Side-chain requirements of a minibinder for a Rhodobacterales head decoration protein

The target was a head decoration protein from Rhodobacterales, or possibly one domain of it, with the sequence: MTTLTEGNRAGDFVAWEEDGMYSRGVGTIGAGANYQPGAVLGEITATKKLVYWNPNAADGSETVAAVLRTPAYAAEADVTDAVLMKRHCRLKRHGLVYGPDVTTPAHREAAAQALEALGMLVS

The starting design was an 80-residue minibinder with the sequence: NSEEERERKEVLMQLRQREIRFKEMEKLFEEEGKRGTPENRAIFRKMYEKFLEFVKEYPKFVKDDPRVKRIIEIFKKYNQ

Co-folded model of the target and the binder:
Amino acid sequence: MTTLTEGNRAGDFVAWEEDGMYSRGVGTIGAGANYQPGAVLGEITATKKLVYWNPNAADGSETVAAVLRTPAYAAEADVTDAVLMKRHCRLKRHGLVYGPDVTTPAHREAAAQALEALGMLVS
Amino acid sequence: NSEEERERKEVLMQLRQREIRFKEMEKLFEEEGKRGTPENRAIFRKMYEKFLEFVKEYPKFVKDDPRVKRIIEIFKKYNQ
């Protein structure tokens, strides 16, 4: 008998979300990294691509915009049609994933506050 | 020392991300000619200011990295 174990499932970091998929959106993940579900993202103003939230940026990605629901393997190329959590949900704090520019607990607390302002409670 | 090596890897990852964003702005400016809107030009200048701050903060790790020169060249070419 062979048992296959899948990796982390899309949405495992989501504790609750509103019915009818109102909590979700779709977007393009910009090239430069491989992303796990739970990645906290900002949106590049000029291109509308989502990348890791970078509190030290000036291109729009310094503002939290979404959390990635599905994996996106964008190390070398953009990934289109990625599913995002954007509103009306409750997220597990320990399931959130941050990029290399997020280095302190203060950064992570700021992200949680920004997510709550978007209607995504972090607990 | 493993803490310095971890910091170096994180800094070089940030530099790679910065270069990718600058290449995207280069493509934007070349493809549309007039898409150098005042907003996008202002963003481009602020991106460069943040890049210079980044380089000044981590000179040991990035000063000789060829991506630094490439970013400077992109900025000079399109900042008119």
């Amino acid at each position: 008998m062979t048992t296959l174990t899948e990796g982390n499932r899309a949405g495992d970091f989501v504790a609750w979300e509103e019915d009818g998929m109102y909590s979700r959106g779709v977007g393009t993940i910009g090239a430069g990294a491989n992303y796990q579900p739970g990645a906290v993202l900002g949106e590049i103003t000029a291109t509308k691509k989502l990348v890791y939230w970078n509190p030290n940026a000036a291109d729009g990605s310094e503002t939290v915009a979404a959390v990635l629901r599905t994996p996106a393997y964008a190390a070398e190329a953009d990934v289109t049609d990625a599913v995002l959590m954007k509103r009306h949900c409750r997220l597990k704090r320990h399931g959130l994933v941050y990029g290399p520019d997020v280095t302190t607990p203060a950064h992570r607390e700021a992200a949680a506050q920004a997510l709550e302002a978007l209607g995504m409670l972090v607990s | 020392n493993s803490e310095e090596e971890r910091e170096r890897k994180e800094v070089l990852m940030q530099l790679r991300q910065r270069e990718i964003r600058f290449k995207e702005m280069e493509k934007l400016f070349e493809e549309e000619g007039k898409r150098g809107t005042p907003e996008n030009r202002a963003i481009f200048r602020k991106m460069y200011e943040k890049f210079l701050e980044f380089v000044k903060e981590y000179p040991k790790f990035v000063k000789d990295d060829p991506r630094v020169k490439r970013i400077i060249e992109i900025f000079k070419k399109y900042n008119q």

The site consisted mostly of target loops, together with the strand residues Ile44, Lys49 and Val51. On the binder's first helix, Met13 and Gln14 lay against target Pro100, while Arg16, Gln17 and Arg21 hydrogen-bonded to the target backbone at Ala31 and Gly32. On its second helix, Ile43 and Met47 rested against target Asp59. Nothing was measured in the laboratory: all structures and outcomes were computed. Each variant was made from, and compared with, the working design, meaning the best binder up to that point.

Glu24Lys reversed the charge of a first-helix residue that formed a salt bridge with target Lys49 and lay near the like-charged target Asp78. In the prediction, the mutation appeared to compromise binding severely. No reliable binding mode emerged, possibly because repulsion from Lys49 outweighed any attraction to Asp78.

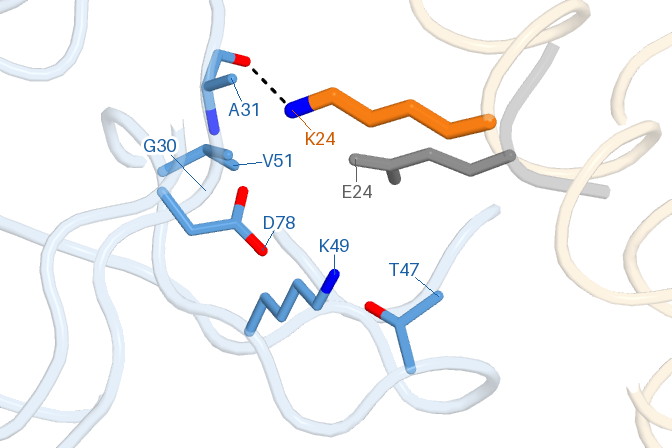
Glu24Lys, with the old side chain in gray, the new one in orange, and target residues including Lys49 and Asp78 in blue. Throughout, dashed lines are the polar contacts of just the one model drawn; the discussion ignores those that don't recur across predictions.

Glu39Met replaced a second-helix glutamate that only grazed target Thr45. Against the working design, predicted binding was far weaker. The methionine found no consistent partner, and binder Ile43 lost its packing against Thr45, suggesting that position 39 helped to seat this part of the helix.

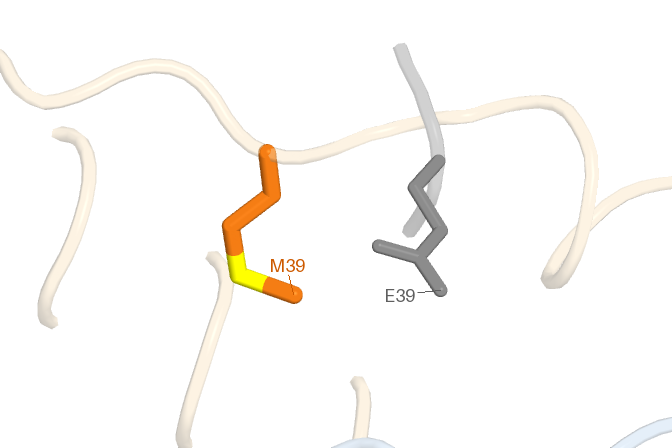
Glu39Met, with the old binder laid onto the new pose and no target residue close enough to draw.

Arg21Gln/Glu24Asn exchanged two charged residues for shorter, neutral amides. Arg21 had hydrogen-bonded to the backbone of target Ala31 and leaned on target Ile44, while Glu24 had paired with target Lys49. The combination seemed to hurt modelled binding badly. The binder could not be placed with confidence, and this variant alone could not apportion the loss between the mutations.

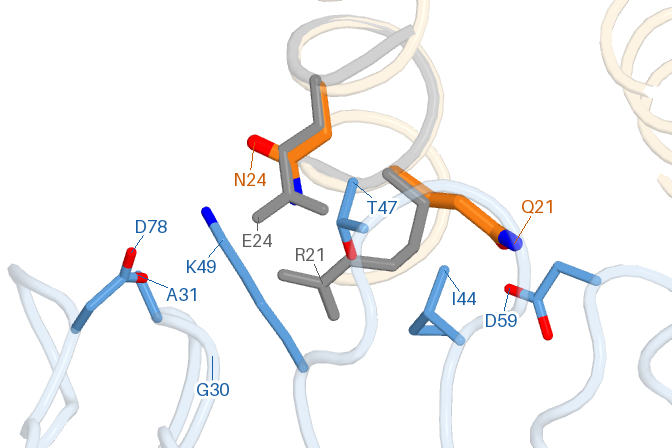
Arg21Gln/Glu24Asn laid onto the earlier design's pose, near target Ala31, Ile44, Lys49 and Asp78.

Arg21Lys kept the positive charge of the residue contacting target Ala31 and Ile44. Predicted affinity turned out much lower, and no dependable pose was found. Charge alone was apparently insufficient, perhaps because lysine lacks the reach of arginine and its flat, hydrogen-bonding guanidinium group.

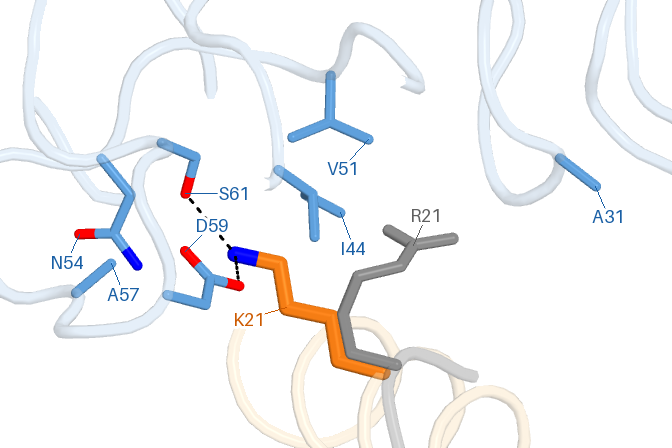
Arg21Lys among target residues including Ala31, Ile44, Val51 and Asp59.

Glu24Ala removed the carboxylate that lay near target Lys49 and Asp78. In the model, the mutation appeared neutral, and it was not retained. Ala24 made no lasting contact, but binder Ile20 now packed against target Gly32, and binder Arg21 gained hydrogen bonds to target Ser61 and the Tyr52 backbone. Binder Arg16 lost its packing on target Gly32, its hydrogen bond to the target Ala75 backbone and its salt bridge with target Glu76. The bridge to Lys49 thus seemed dispensable, perhaps because repulsion from Asp78 had offset it.

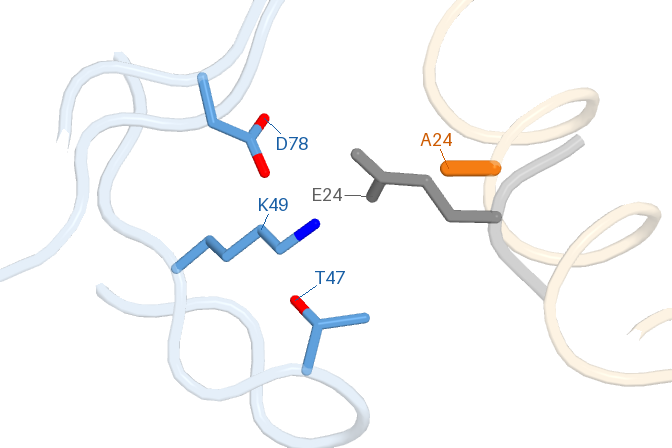
Glu24Ala with target Thr47, Lys49 and Asp78.

Glu24Phe put an aromatic ring in place of the same partner of target Lys49. Relative to the working design, computed binding was weaker. The ring lay against target Gly30, Ala31 and Ile44, and binder Gln17, Ile20 and Arg21 gained contacts with target Pro100, Gly32 and Tyr52, respectively. Binder Arg16 lost the same interactions as in the neutral alanine variant, so the contacts did not readily explain the decline.

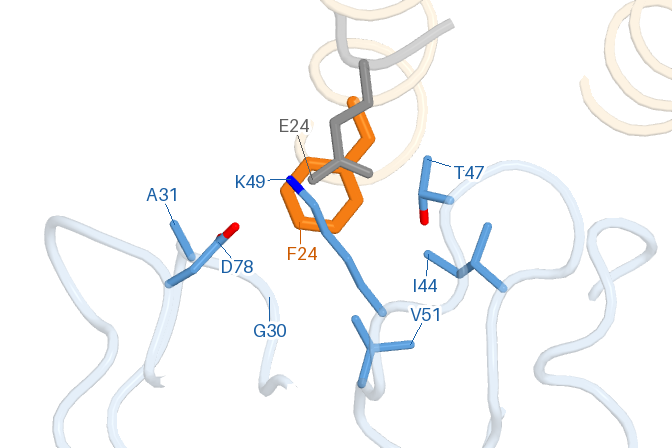
Glu24Phe with target residues including Gly30, Ala31 and Ile44.

Glu24Trp replaced that salt-bridging glutamate with a still larger ring. The mutation seemed to matter little for predicted binding and was not carried forward. Tryptophan covered target Gly30, Ala31, Ile44, Lys49 and Val51, and binder Arg18 gained a hydrogen bond to the backbone of target Asn56, while binder Arg16 shed the same interactions again. The broader packing may have repaid a cost of fitting a ring here, which phenylalanine could not.

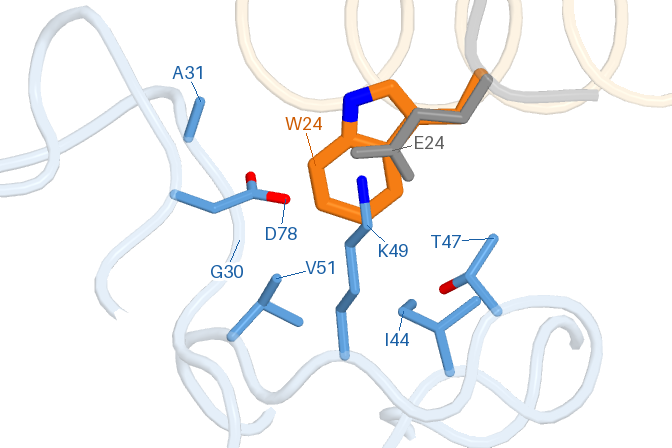
Glu24Trp with target residues including Ala31, Ile44, Lys49 and Val51.

Glu57Lys reversed a charge on the second helix at a position with no regular target contact. Predicted affinity turned out higher, and the variant became the working design. Lys57 did not engage the target either. Elsewhere, binder Arg18 bonded to the backbone of target Asn56 and binder Ile20 packed against target Gly32, while binder Arg16 gave up its Gly32 packing and its links to target Ala75 and Glu76. The benefit was presumably indirect, perhaps through overall charge or interactions within the binder.

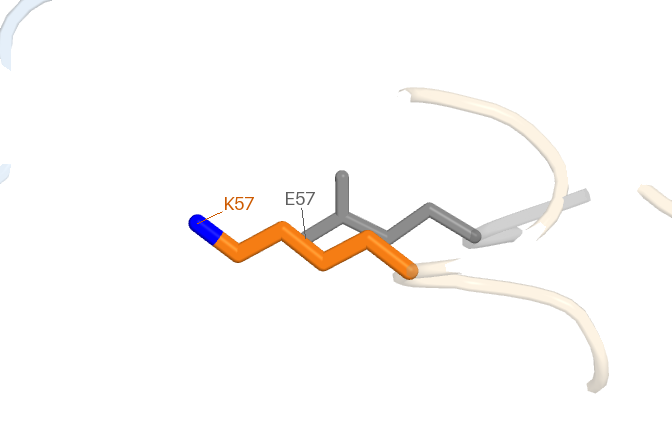
Glu57Lys, with no target residue close enough to draw.

Glu39Tyr placed an aromatic side chain where glutamate brushed target Thr45. According to the prediction, it greatly compromised binding, leaving no trustworthy pose. Together with the methionine result, this suggested a need for charge or polarity that so light a contact did not reveal.

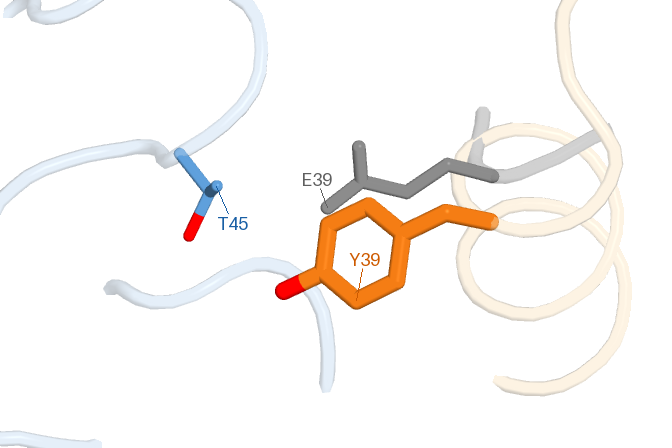
Glu39Tyr beside target Thr45.

Met13Glu introduced a charge where a first-helix methionine lay against target Pro100. Compared with the working design, modelled binding was stronger, and the mutation was kept alongside Glu57Lys. Glu13 still packed against the proline, so the contacts offered no clear explanation. Its methylene groups may have preserved the packing while its carboxylate better suited a partly exposed position.

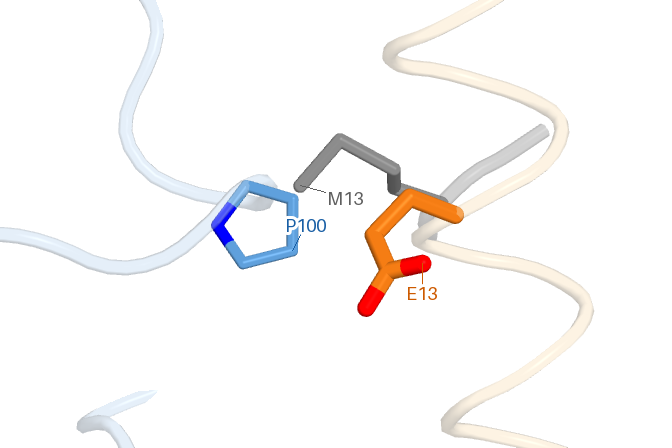
Met13Glu beside target Pro100.

Asn1Ser altered the binder's amino-terminal residue, which had no persistent contact with the target. It seemed to make no difference to computed binding and was not adopted. Serine likewise found no partner, as might be expected in a terminal loop outside the interface.

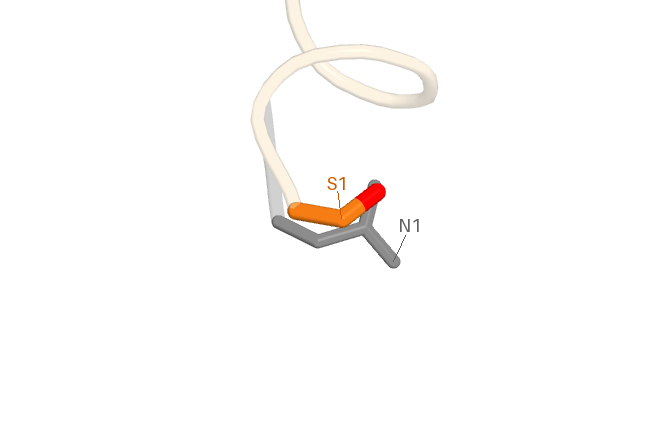
Asn1Ser, with no target residue near enough to be shown.

Ile20Val removed one carbon from a first-helix side chain resting on target Gly32. Predicted affinity turned out lower. Valine still reached Gly32, and binder Gln17 gained packing against target Pro100, but the hydrogen bonds from binder Gln17 and Arg21 to the target backbone at Gly32 and Ala31 disappeared. Isoleucine may have held the helix at a spacing that suited those bonds.

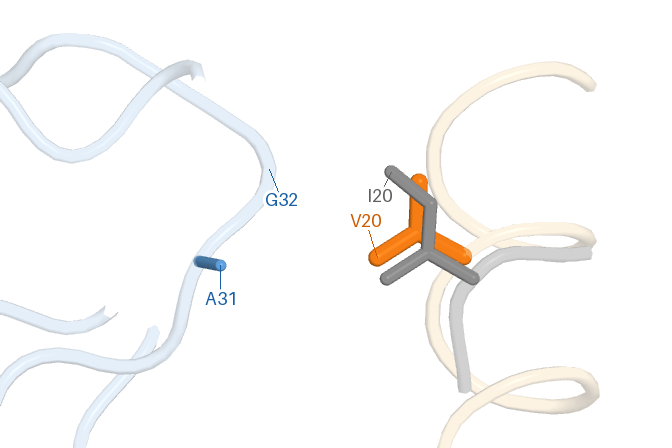
Ile20Val with target Ala31 and Gly32.

Glu39Phe substituted a wholly nonpolar ring for the glutamate at the edge of target Thr45. In the model, binding appeared severely impaired. The binder shifted, and Phe39 settled against target Glu18 and Tyr22, outside the original site. An exposed hydrophobic group here may have encouraged a different and poorer arrangement.

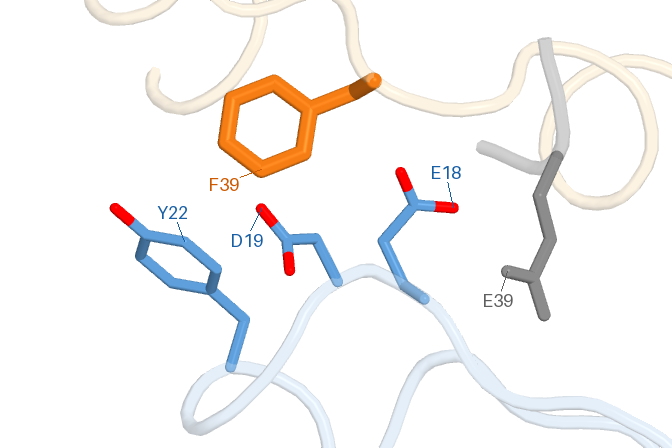
Glu39Phe, with the old binder laid onto the new pose, near target Glu18, Asp19 and Tyr22.

Arg21Phe/Lys46Phe replaced both the arginine bonded to the backbone of target Ala31 and a second-helix lysine that skimmed target Ala58. Set against the working design, predicted binding was much weaker, and the complex had no well-defined arrangement. Phenylalanine cannot supply the arginine's side-chain hydrogen bond, which offered a plausible cause, although the effect of Lys46Phe was not isolated.

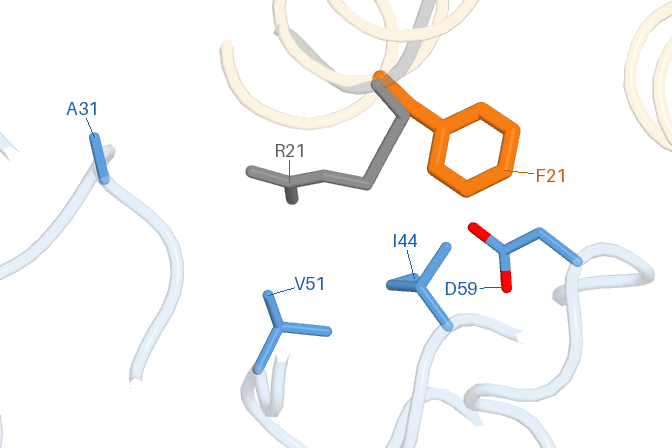
Arg21Phe laid onto the earlier design's pose, with target Ala31, Ile44, Val51 and Asp59.

Ile43Asn put a polar amide where the second helix packed against target Thr45 and Asp59. The mutation seemed to hurt computed binding greatly. Asn43 made only glancing contact with target Thr45 and Ala58, and binder Arg18 lost its bond to target Asn56. Threonine and aspartate present carbon surfaces despite their polarity, and isoleucine probably fitted these better.

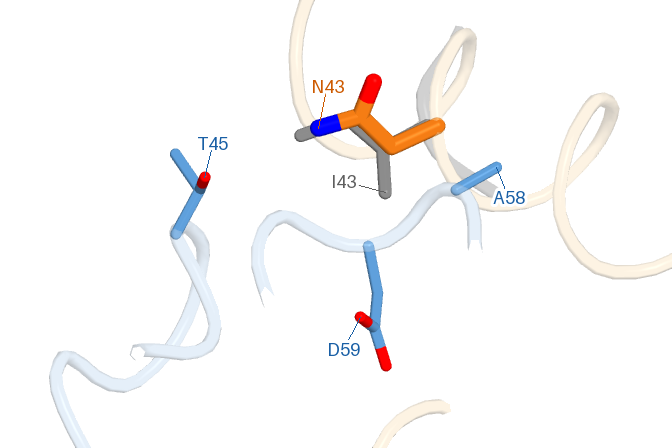
Ile43Asn with target Thr45, Ala58 and Asp59.

Glu10Val/Lys34Gly changed a first-helix glutamate that lightly touched target Pro100 and Thr103, and a loop lysine with no stable target contact. Predicted affinity turned out higher, and both mutations entered the working design. Val10 packed against Pro100, while Gly34 remained without a partner. Valine plausibly suited the nonpolar proline ring, and glycine may have eased the binder's loop, but neither was tested alone.

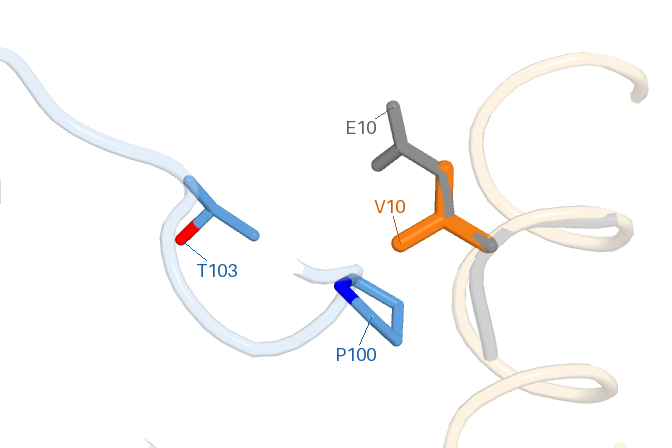
Glu10Val with target Pro100 and Thr103.

Arg21Leu replaced an arginine that by then made only slight contact with target Ala31, Ile44, Val51 and Asp59. In the prediction, binding appeared heavily compromised, and no credible placement was obtained. Those light contacts did not account for so large a loss, although leucine offered neither the length nor the polar tip that this position seemed to require.

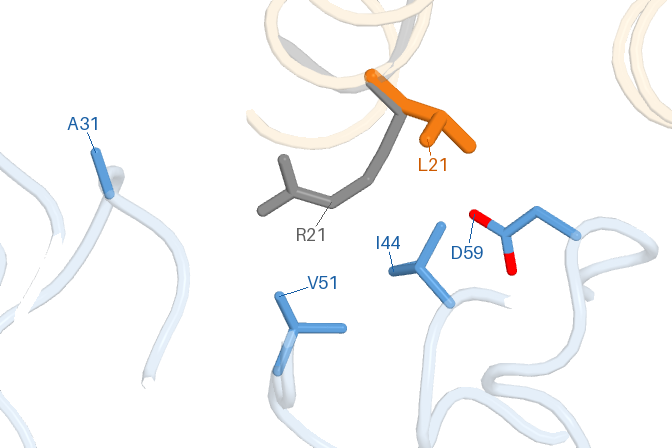
Arg21Leu laid onto the earlier design's pose, with target Ala31, Ile44, Val51 and Asp59.

The best design overall carried Glu10Val/Met13Glu/Lys34Gly/Glu57Lys and was predicted to bind far better than the starting design, with a confidently modelled interface. Its sequence was: NSEEERERKVVLEQLRQREIRFKEMEKLFEEEGGRGTPENRAIFRKMYEKFLEFVKKYPKFVKDDPRVKRIIEIFKKYNQ

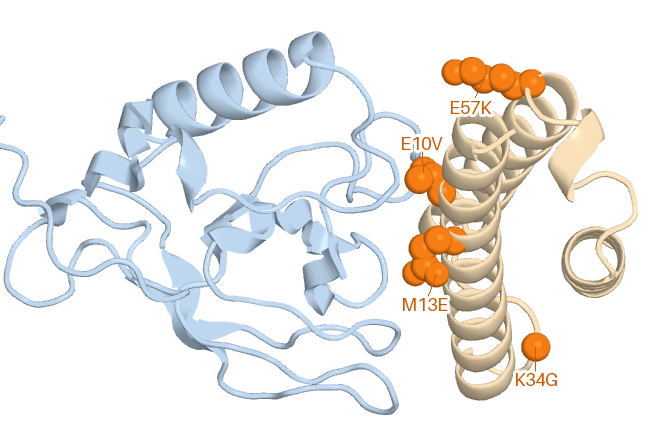
The whole final complex, with the target in pale blue, the binder in pale orange and the side chains that differ from the start as orange spheres.

Taken together, the predictions favored a binder that packed around target Pro100 and hydrogen-bonded to the backbone of the target's loops. On the first helix, Val10, Glu13 and Gln14 supplied the packing, while long polar side chains supplied the bonds: Gln14 to target Pro100, Arg16 and Gln17 to target Gly32, and Arg18 to target Asn56. On the second helix, the hydrophobic Ile43 and Met47 covered target Asp59, with Ile43 also reaching target Thr45.

The predictions also favored keeping arginine at binder position 21, isoleucine at 20 and glutamate at 39, however modest their contacts looked, and preferred glutamate to methionine at 13 and lysine to glutamate at 57. Valine at 10 and glycine at 34 were supported only as a pair. Position 24 accepted glutamate, alanine or tryptophan about equally. The changes to avoid, on this computed evidence, were lysine or phenylalanine at 24, shortening Ile20 to valine, every tested replacement of Arg21, a hydrophobic or aromatic residue at 39, and a small polar amide at 43.